The starting design was an antibody Fv set against coenzyme PQQ synthesis protein D (PqqD) from Actinoalloteichus, sitting on a largely helical face of the target and the strand beside it. All structures and binding effects described here were computed, not measured.

Target sequence: MSAPETPAPSTSVALAKGVSSTPVVDGLTLLDERSGMIYHLNHTGFLALTALLDGGTEAATAALCARYATTAQDARDDVVHLLATLEARRLVIRA

Starting design: VH: QVQLVQSGAEVKKPGSSVKVSCKVSGGTFRTPSFNWVRQAPGQGLEWMGRINTHLGIANYAQKFQGRVTITADESTSTAYMELSSLRSEDTAVYYCARPVKSAAFSIWGQGTMVTVSS VL: DIQMTQSPSSLSASVGDRVTITCQASQDISNNLNWYQHKPGKAPNLLISDATSLQTGVPSRFSGSGSGTHFTFTISSLQPEDIATYYCQHESYGGTSTFGQGTKLEIK

Modelled complex:
Amino acid sequence: MSAPETPAPSTSVALAKGVSSTPVVDGLTLLDERSGMIYHLNHTGFLALTALLDGGTEAATAALCARYATTAQDARDDVVHLLATLEARRLVIRA
Amino acid sequence: QVQLVQSGAEVKKPGSSVKVSCKVSGGTFRTPSFNWVRQAPGQGLEWMGRINTHLGIANYAQKFQGRVTITADESTSTAYMELSSLRSEDTAVYYCARPVKSAAFSIWGQGTMVTVSS
Amino acid sequence: DIQMTQSPSSLSASVGDRVTITCQASQDISNNLNWYQHKPGKAPNLLISDATSLQTGVPSRFSGSGSGTHFTFTISSLQPEDIATYYCQHESYGGTSTFGQGTKLEIK
């Protein structure tokens, strides 16, 4: 099976150089100064990204499960998809 | 079971915007991949973008960056695609689509005809 | 964005013929390629996911193969109801998606 790249359990993730984040009333805005592109995450995505940057995929999964009515598997799938999306746009790097 | 029901046909003037809706019924709204695809007359299918309805993050095809906005409203189980600065070449049928088991688009809306004319 | 190049752009074949359509990706996409059938006035119909996986209810005369950058879609014995335009599509987890330009299939 060919799957998108998934991080190792303890992989650290950081915003890429030139990418900044700004909390907004309805979530989080990411600015990629290299391209001028702006991305929005809702409150759920904001929580997931914050936890992902702080403690990797396990921390983000736990944060989603603690805050929302979601299964651990659905939360992991969201976190894996978020990371794949951010990597495809080069908004994050593996540290 | 899961059905995608789109808003009705629209006629728009050049320079205006259109916002097409796609309501999910008969199943869960949450998906990592809620997509918009269009087809202009005599042309092929063209992927415009997607949104992760759980996290609210959207991806757009390079061609549409800056003109397209895809959003989702979980409270109404409805996704939206807004295309601005319309031109005659934006005349097309616009589809919403999503996966079920694989990443492929197995469920499609019925399509929304948008006509851009003076 | 990944480019998908489909060949041929159109073709005519007789009932019973073996039909082959190819799709080339601008970079390695592993098996992340799908095939759709699109008839006028209808939404596209998914036939094959992940290069080779036939969707439920799709006749066994349809098949797909390939990985990496080169993919093939085959109709083993063309039927009259197979008149349609066929599209390959790169679809990956988290990235953008791209359709090929399509192959219009007609029956003589």

Numbering runs sequentially along each chain, without an antibody scheme, and binder residues are marked heavy or light.

CDR-H2 supplied much of the contact. Heavy H54 and L55 lay against target N42 and D78, heavy I57 rested on target L41 and T85, and heavy A58 and N59 hydrogen-bonded to target R89. Heavy P32, heavy N52 and light Y93 gathered around target H81. Light G94 bonded to target T85, and the framework residue heavy Q65 met target M37. This design was the first baseline.

## Light G94N

The first substitution was light G94N in CDR-L3, where the glycine backbone had hydrogen-bonded to target T85. Predicted affinity was essentially unchanged, and the baseline stayed. The asparagine lay against target A84, but the bond to T85 was gone, so one contact may simply have paid for the other.

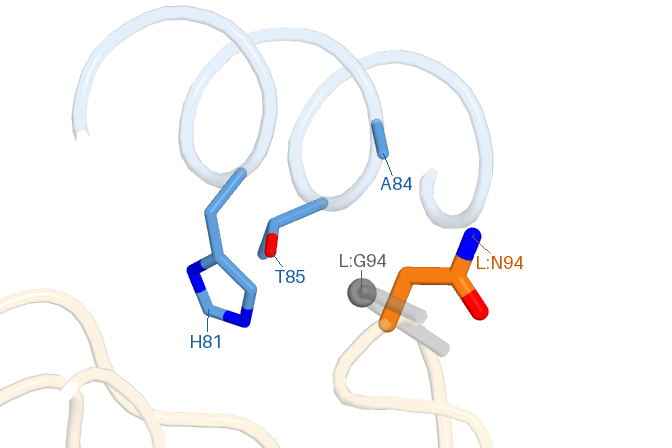
Light G94N is shown with the old residue in gray, the new side chain in orange and target H81, A84 and T85 in blue. Dashes in these pictures mark polar contacts in a single prediction; the text counts only contacts that most of the models share.

## Heavy L55Q

Heavy L55Q put an amide in place of a CDR-H2 leucine that had nestled among target T44, G45, D78 and L82 while making a main-chain hydrogen bond with the backbone of target N42. The result was a large predicted loss. The variant could not be placed reliably on the target. Glutamine probably could not satisfy its polar groups in a hollow that suited a branched hydrocarbon.

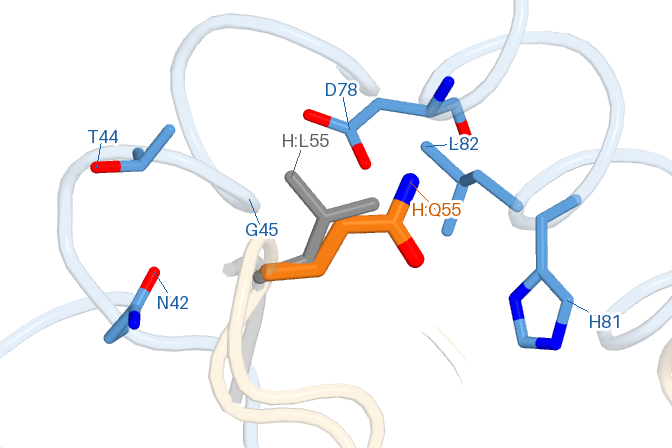
Heavy L55Q is laid onto the earlier design's pose, with target N42, T44, G45, D78, H81 and L82.

## Heavy L55D

Heavy L55D replaced the same leucine, seated between target G45 and L82, with a short acid. The modelled interaction became far weaker, and leucine stayed. Again no dependable pose emerged. Burying a carboxylate is costly, especially beside target D78, and both substitutions suggested that this site needs a nonpolar side chain.

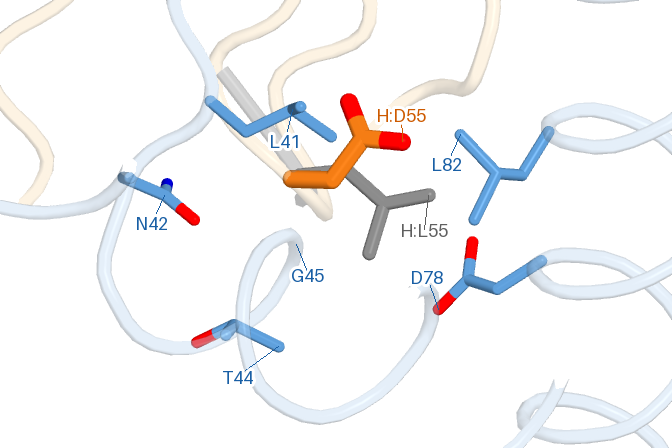
Heavy L55D is overlaid on the earlier pose, with target L41, N42, T44, G45, D78 and L82.

## Heavy N52T

Heavy N52T changed a CDR-H2 asparagine that both hydrogen-bonded to target H81 and leaned on it. This variant was far inferior by the score and was dropped. Its position on the target was uncertain. Threonine is also polar, but it is shorter and branches close to the backbone, so it probably could not reproduce the reach and geometry of the amide.

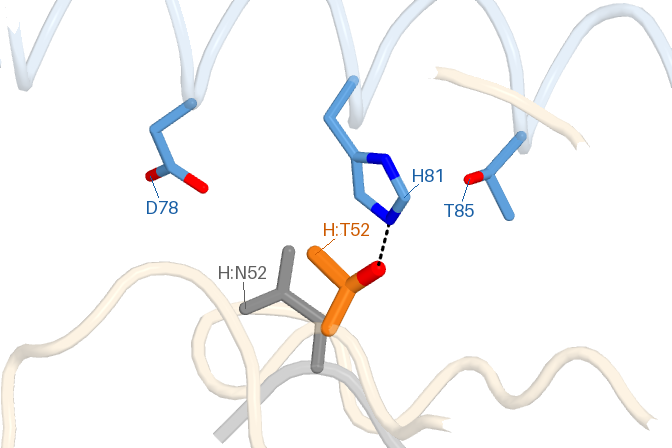
Heavy N52T is shown with target D78, H81 and T85.

## Heavy A58I

Heavy A58I enlarged a residue whose contact was a backbone hydrogen bond to target R89. Predicted affinity decreased sharply, and alanine remained. There was no trustworthy pose from which to read new contacts. A main-chain bond gains nothing directly from a larger side chain, and the β-branched bulk may have disturbed this flank of CDR-H2.

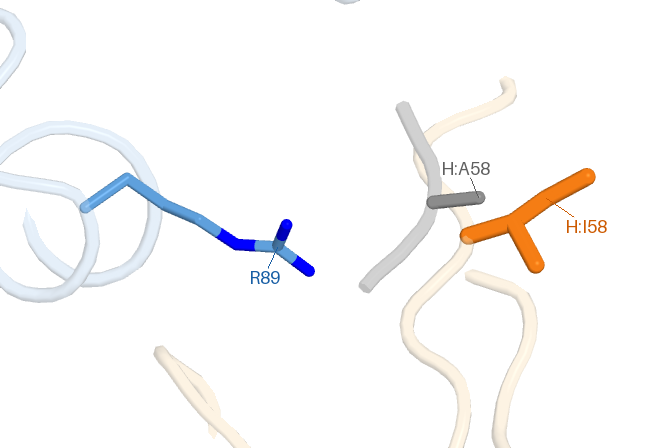
Heavy A58I is shown with target R89.

## Heavy P32A

In CDR-H1, heavy P32A removed a proline that rested against target H81 and hydrogen-bonded to it through the backbone. A large predicted loss followed, leaving the baseline as it was. The model found no convincing arrangement for the complex. Alanine retains the backbone carbonyl, so the missing ring was the likelier cause, through its packing or its restraint on the loop.

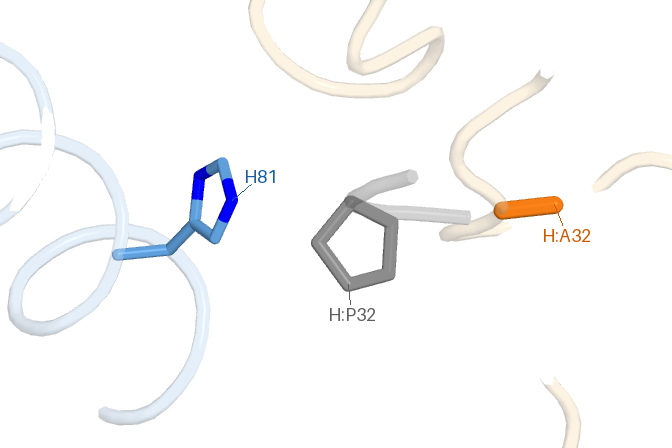
Heavy P32A is laid onto the earlier pose beside target H81.

## Heavy P32D

Heavy P32D exchanged that proline on target H81 for an acidic residue. The modelled interaction weakened greatly, and the substitution was discarded. No reliable binding mode was found. Aspartate can pair with histidine in principle, but here that possibility apparently did not make up for the shape and stiffness of proline.

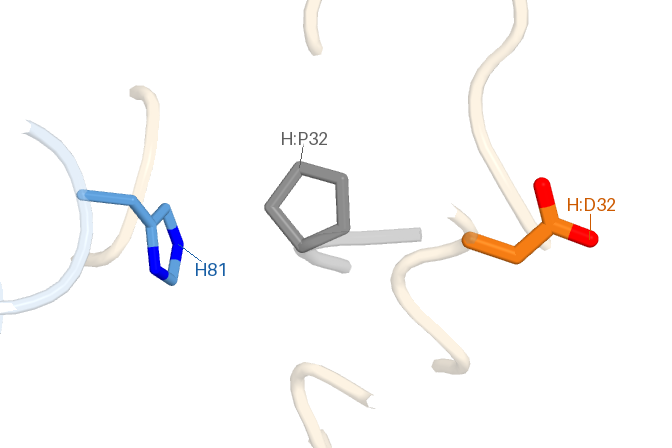
Heavy P32D is superimposed on the earlier pose, with target H81.

## Light N32E

Light N32E introduced a negative charge in CDR-L1, at an asparagine with no persistent target contact. Predicted affinity increased, and this variant became the baseline. The glutamate made no lasting contact either, so the contacts did not explain the gain. A longer-range electrostatic effect, perhaps involving the target's N-terminus, is only a possibility.

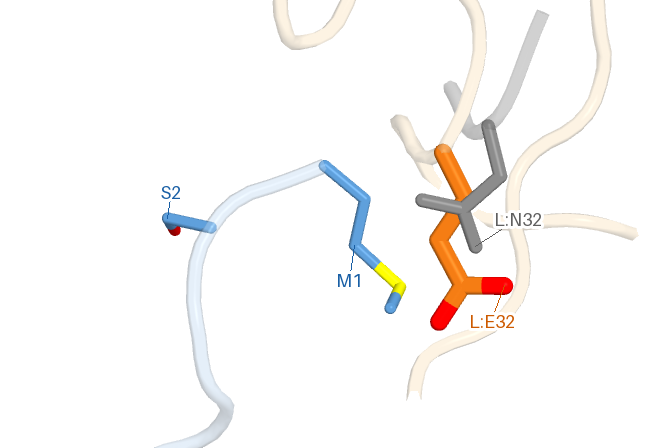
Light N32E is shown with target M1 and S2.

## Heavy P32G

With light N32E in place, heavy P32G removed the side chain that lay on target H81 altogether. By the score, the variant was far inferior to the new baseline, and proline was retained. The complex could not be modelled with confidence. Since alanine, aspartate and glycine had all fared alike, the simplest reading was that the proline ring held CDR-H1 in a shape that fitted the target.

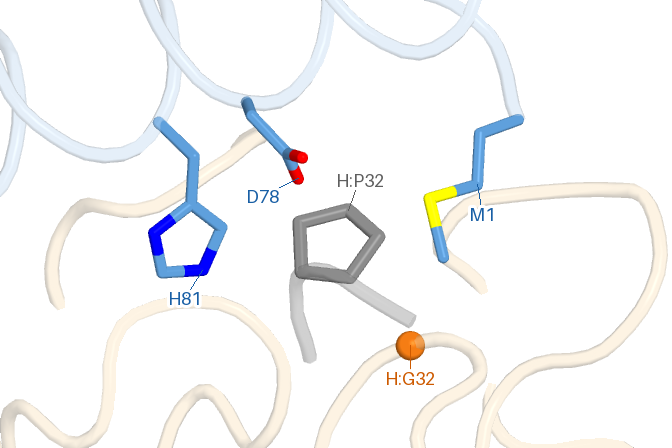
Heavy P32G is shown with target M1, D78 and H81.

## Heavy H54F

Heavy H54F swapped one ring for another in CDR-H2. In the baseline, the histidine touched target T44 and D78, hydrogen-bonded to that aspartate, and bonded through its backbone to target N42. The substitution brought a large predicted gain and was carried forward alongside light N32E.

Phenylalanine gave up the hydrogen bond to target D78, kept the other contacts, and extended to target L64 and Y68. Elsewhere, heavy R30 gained a salt bridge with target D78, a hydrogen bond to target T70 and packing against target D74. The larger, nonpolar ring probably suited the leucine and tyrosine surface, and it may also have freed the aspartate to pair with arginine.

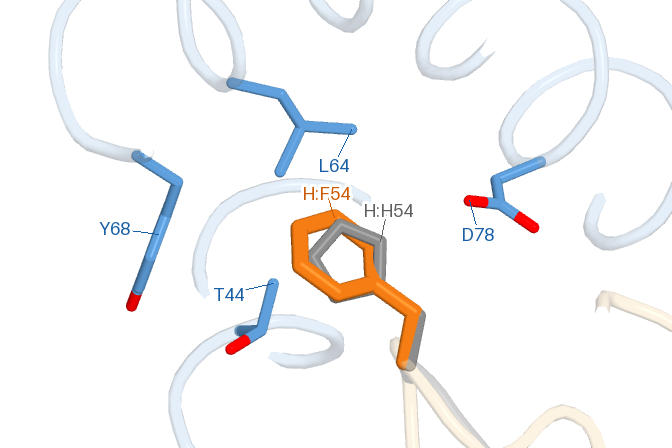
Heavy H54F is shown with target T44, L64, Y68 and D78.

## Heavy S33I

Heavy S33I placed a bulky hydrophobic residue in CDR-H1, where serine had only grazed target H81. The modelled interaction got much weaker, so serine stayed. Isoleucine did pack against target H81, but the pose shifted. Heavy P32 lost its backbone bond to that histidine, and heavy R30 lost both its bond to target T70 and its salt bridge with target D78. The added bulk seems to have pushed the loop off its seat.

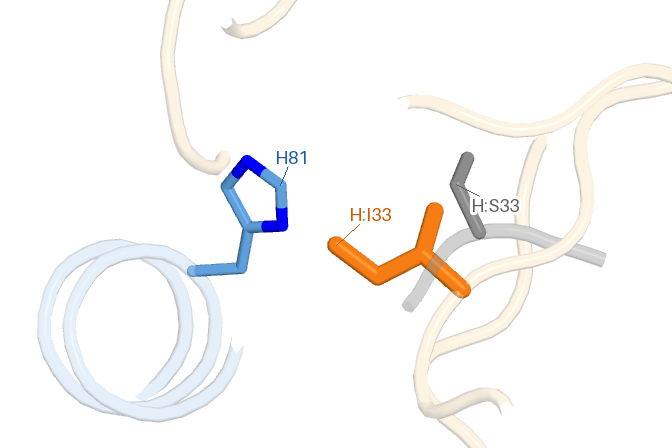
Heavy S33I is shown with target H81.

## Heavy I57T

Heavy I57T made a smaller, more polar residue of the isoleucine that now lay on target L41 and L82. Predicted affinity decreased steeply, and the baseline held. The variant had no well-defined placement. Threonine preserves β-branching, so the likely cause was the loss of hydrocarbon surface against the two leucines.

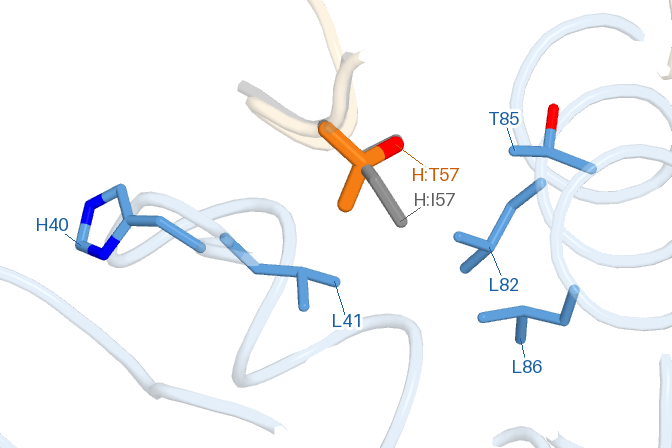
Heavy I57T is laid onto the earlier pose, with target H40, L41, L82, T85 and L86.

## Heavy A58V

Heavy A58V added two methyl groups to an alanine that, in this baseline, only brushed target Y39. The variant was inferior by the score and was not kept. Valine made glancing contact with target H40, while heavy L55 lost its packing on target A48 and heavy N59 its packing on target T85. As with isoleucine earlier, a branched side chain here appeared to unsettle its neighbours while adding little itself.

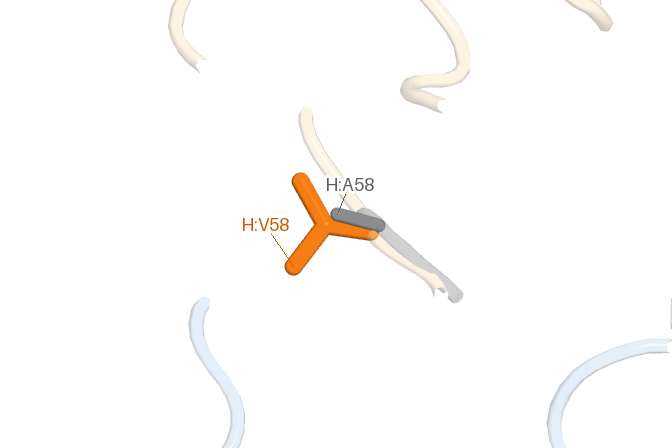
Heavy A58V is shown with no target residue near enough to be drawn.

## Heavy G56S

Heavy G56S gave a side chain to the CDR-H2 glycine that skimmed target H40, L41 and N42. The predicted loss was large, and glycine remained. No credible pose was obtained. The turn may require backbone angles that glycine adopts most easily, or there may be too little room against the target strand.

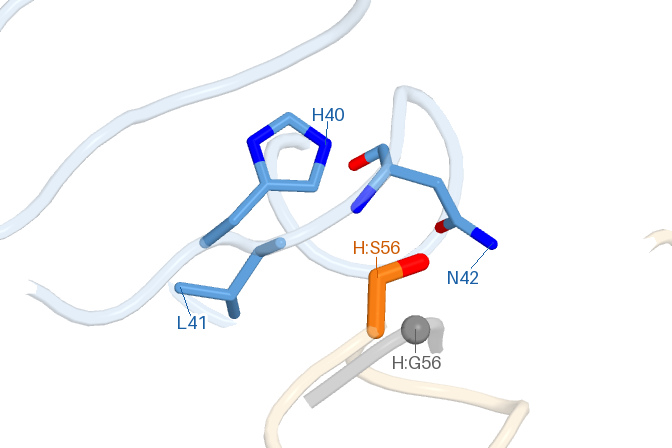
Heavy G56S is overlaid on the earlier pose, with target H40, L41 and N42.

## Heavy I57F

Heavy I57F put an aromatic ring where isoleucine contacted target L41 and L82. The modelled interaction was about as strong as before, and the baseline kept isoleucine. Phenylalanine retained both leucines and also reached target Y39, T85 and L86. Taken with the threonine variant, this suggested that hydrophobic cover of the leucines mattered, while a wider footprint brought no net benefit.

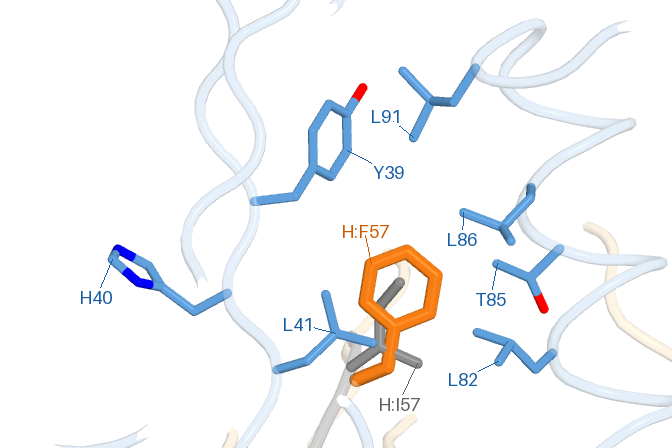
Heavy I57F is shown with target Y39, H40, L41, L82, T85, L86 and L91.

## Heavy F54K

Heavy F54K substituted a flexible, positively charged side chain for the ring lying against target T44, L64, Y68 and D78. Predicted affinity decreased greatly, and phenylalanine stayed. Lysine kept the backbone bond to target N42 and formed a salt bridge with target D78, but no longer packed on the other three residues. Heavy R30 also lost its contacts with target T70, D74 and D78. The lysine probably competed with that arginine for the aspartate, trading one salt bridge for another while sacrificing the nonpolar packing.

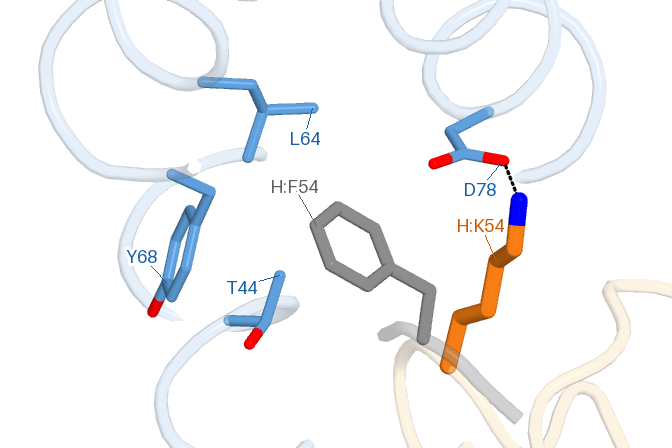
Heavy F54K is shown with target T44, L64, Y68 and D78.

## The resulting design

The best design carried light N32E and heavy H54F. It was far superior to the start by the score, and its interface was predicted with confidence.

Final design: VH: QVQLVQSGAEVKKPGSSVKVSCKVSGGTFRTPSFNWVRQAPGQGLEWMGRINTFLGIANYAQKFQGRVTITADESTSTAYMELSSLRSEDTAVYYCARPVKSAAFSIWGQGTMVTVSS VL: DIQMTQSPSSLSASVGDRVTITCQASQDISNELNWYQHKPGKAPNLLISDATSLQTGVPSRFSGSGSGTHFTFTISSLQPEDIATYYCQHESYGGTSTFGQGTKLEIK

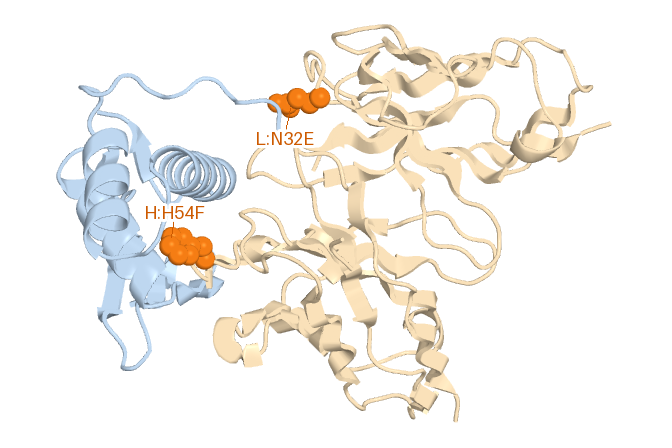
The whole final complex is shown with the target in pale blue, the binder in pale orange and the side chains that differ from the start as orange spheres.

Against this face of PqqD, the predictions favored a hydrophobic CDR-H2. That meant phenylalanine at heavy 54 to reach target L64 and Y68, leucine at heavy 55 among target G45, A48 and L82, and a sizeable nonpolar residue, isoleucine or phenylalanine, at heavy 57 over target L41 and L82. Backbone bonds from heavy 54 and 55 tied this loop to target N42.

Around that core, the favored model paired target D78 with heavy R30 and N52, flanked target H81 with heavy P32 and light Y93, and bonded target R89 to heavy N59 and the backbone of heavy Y60. Of these, only heavy P32 and N52 were varied, and both were best left alone. Glutamate was preferred at light 32, for no reason visible in the contacts.

The predictions disfavored polar replacements at heavy 55 and 57, lysine at heavy 54, and added bulk at heavy S33, G56 and A58, where small residues probably let the loops sit close to the target.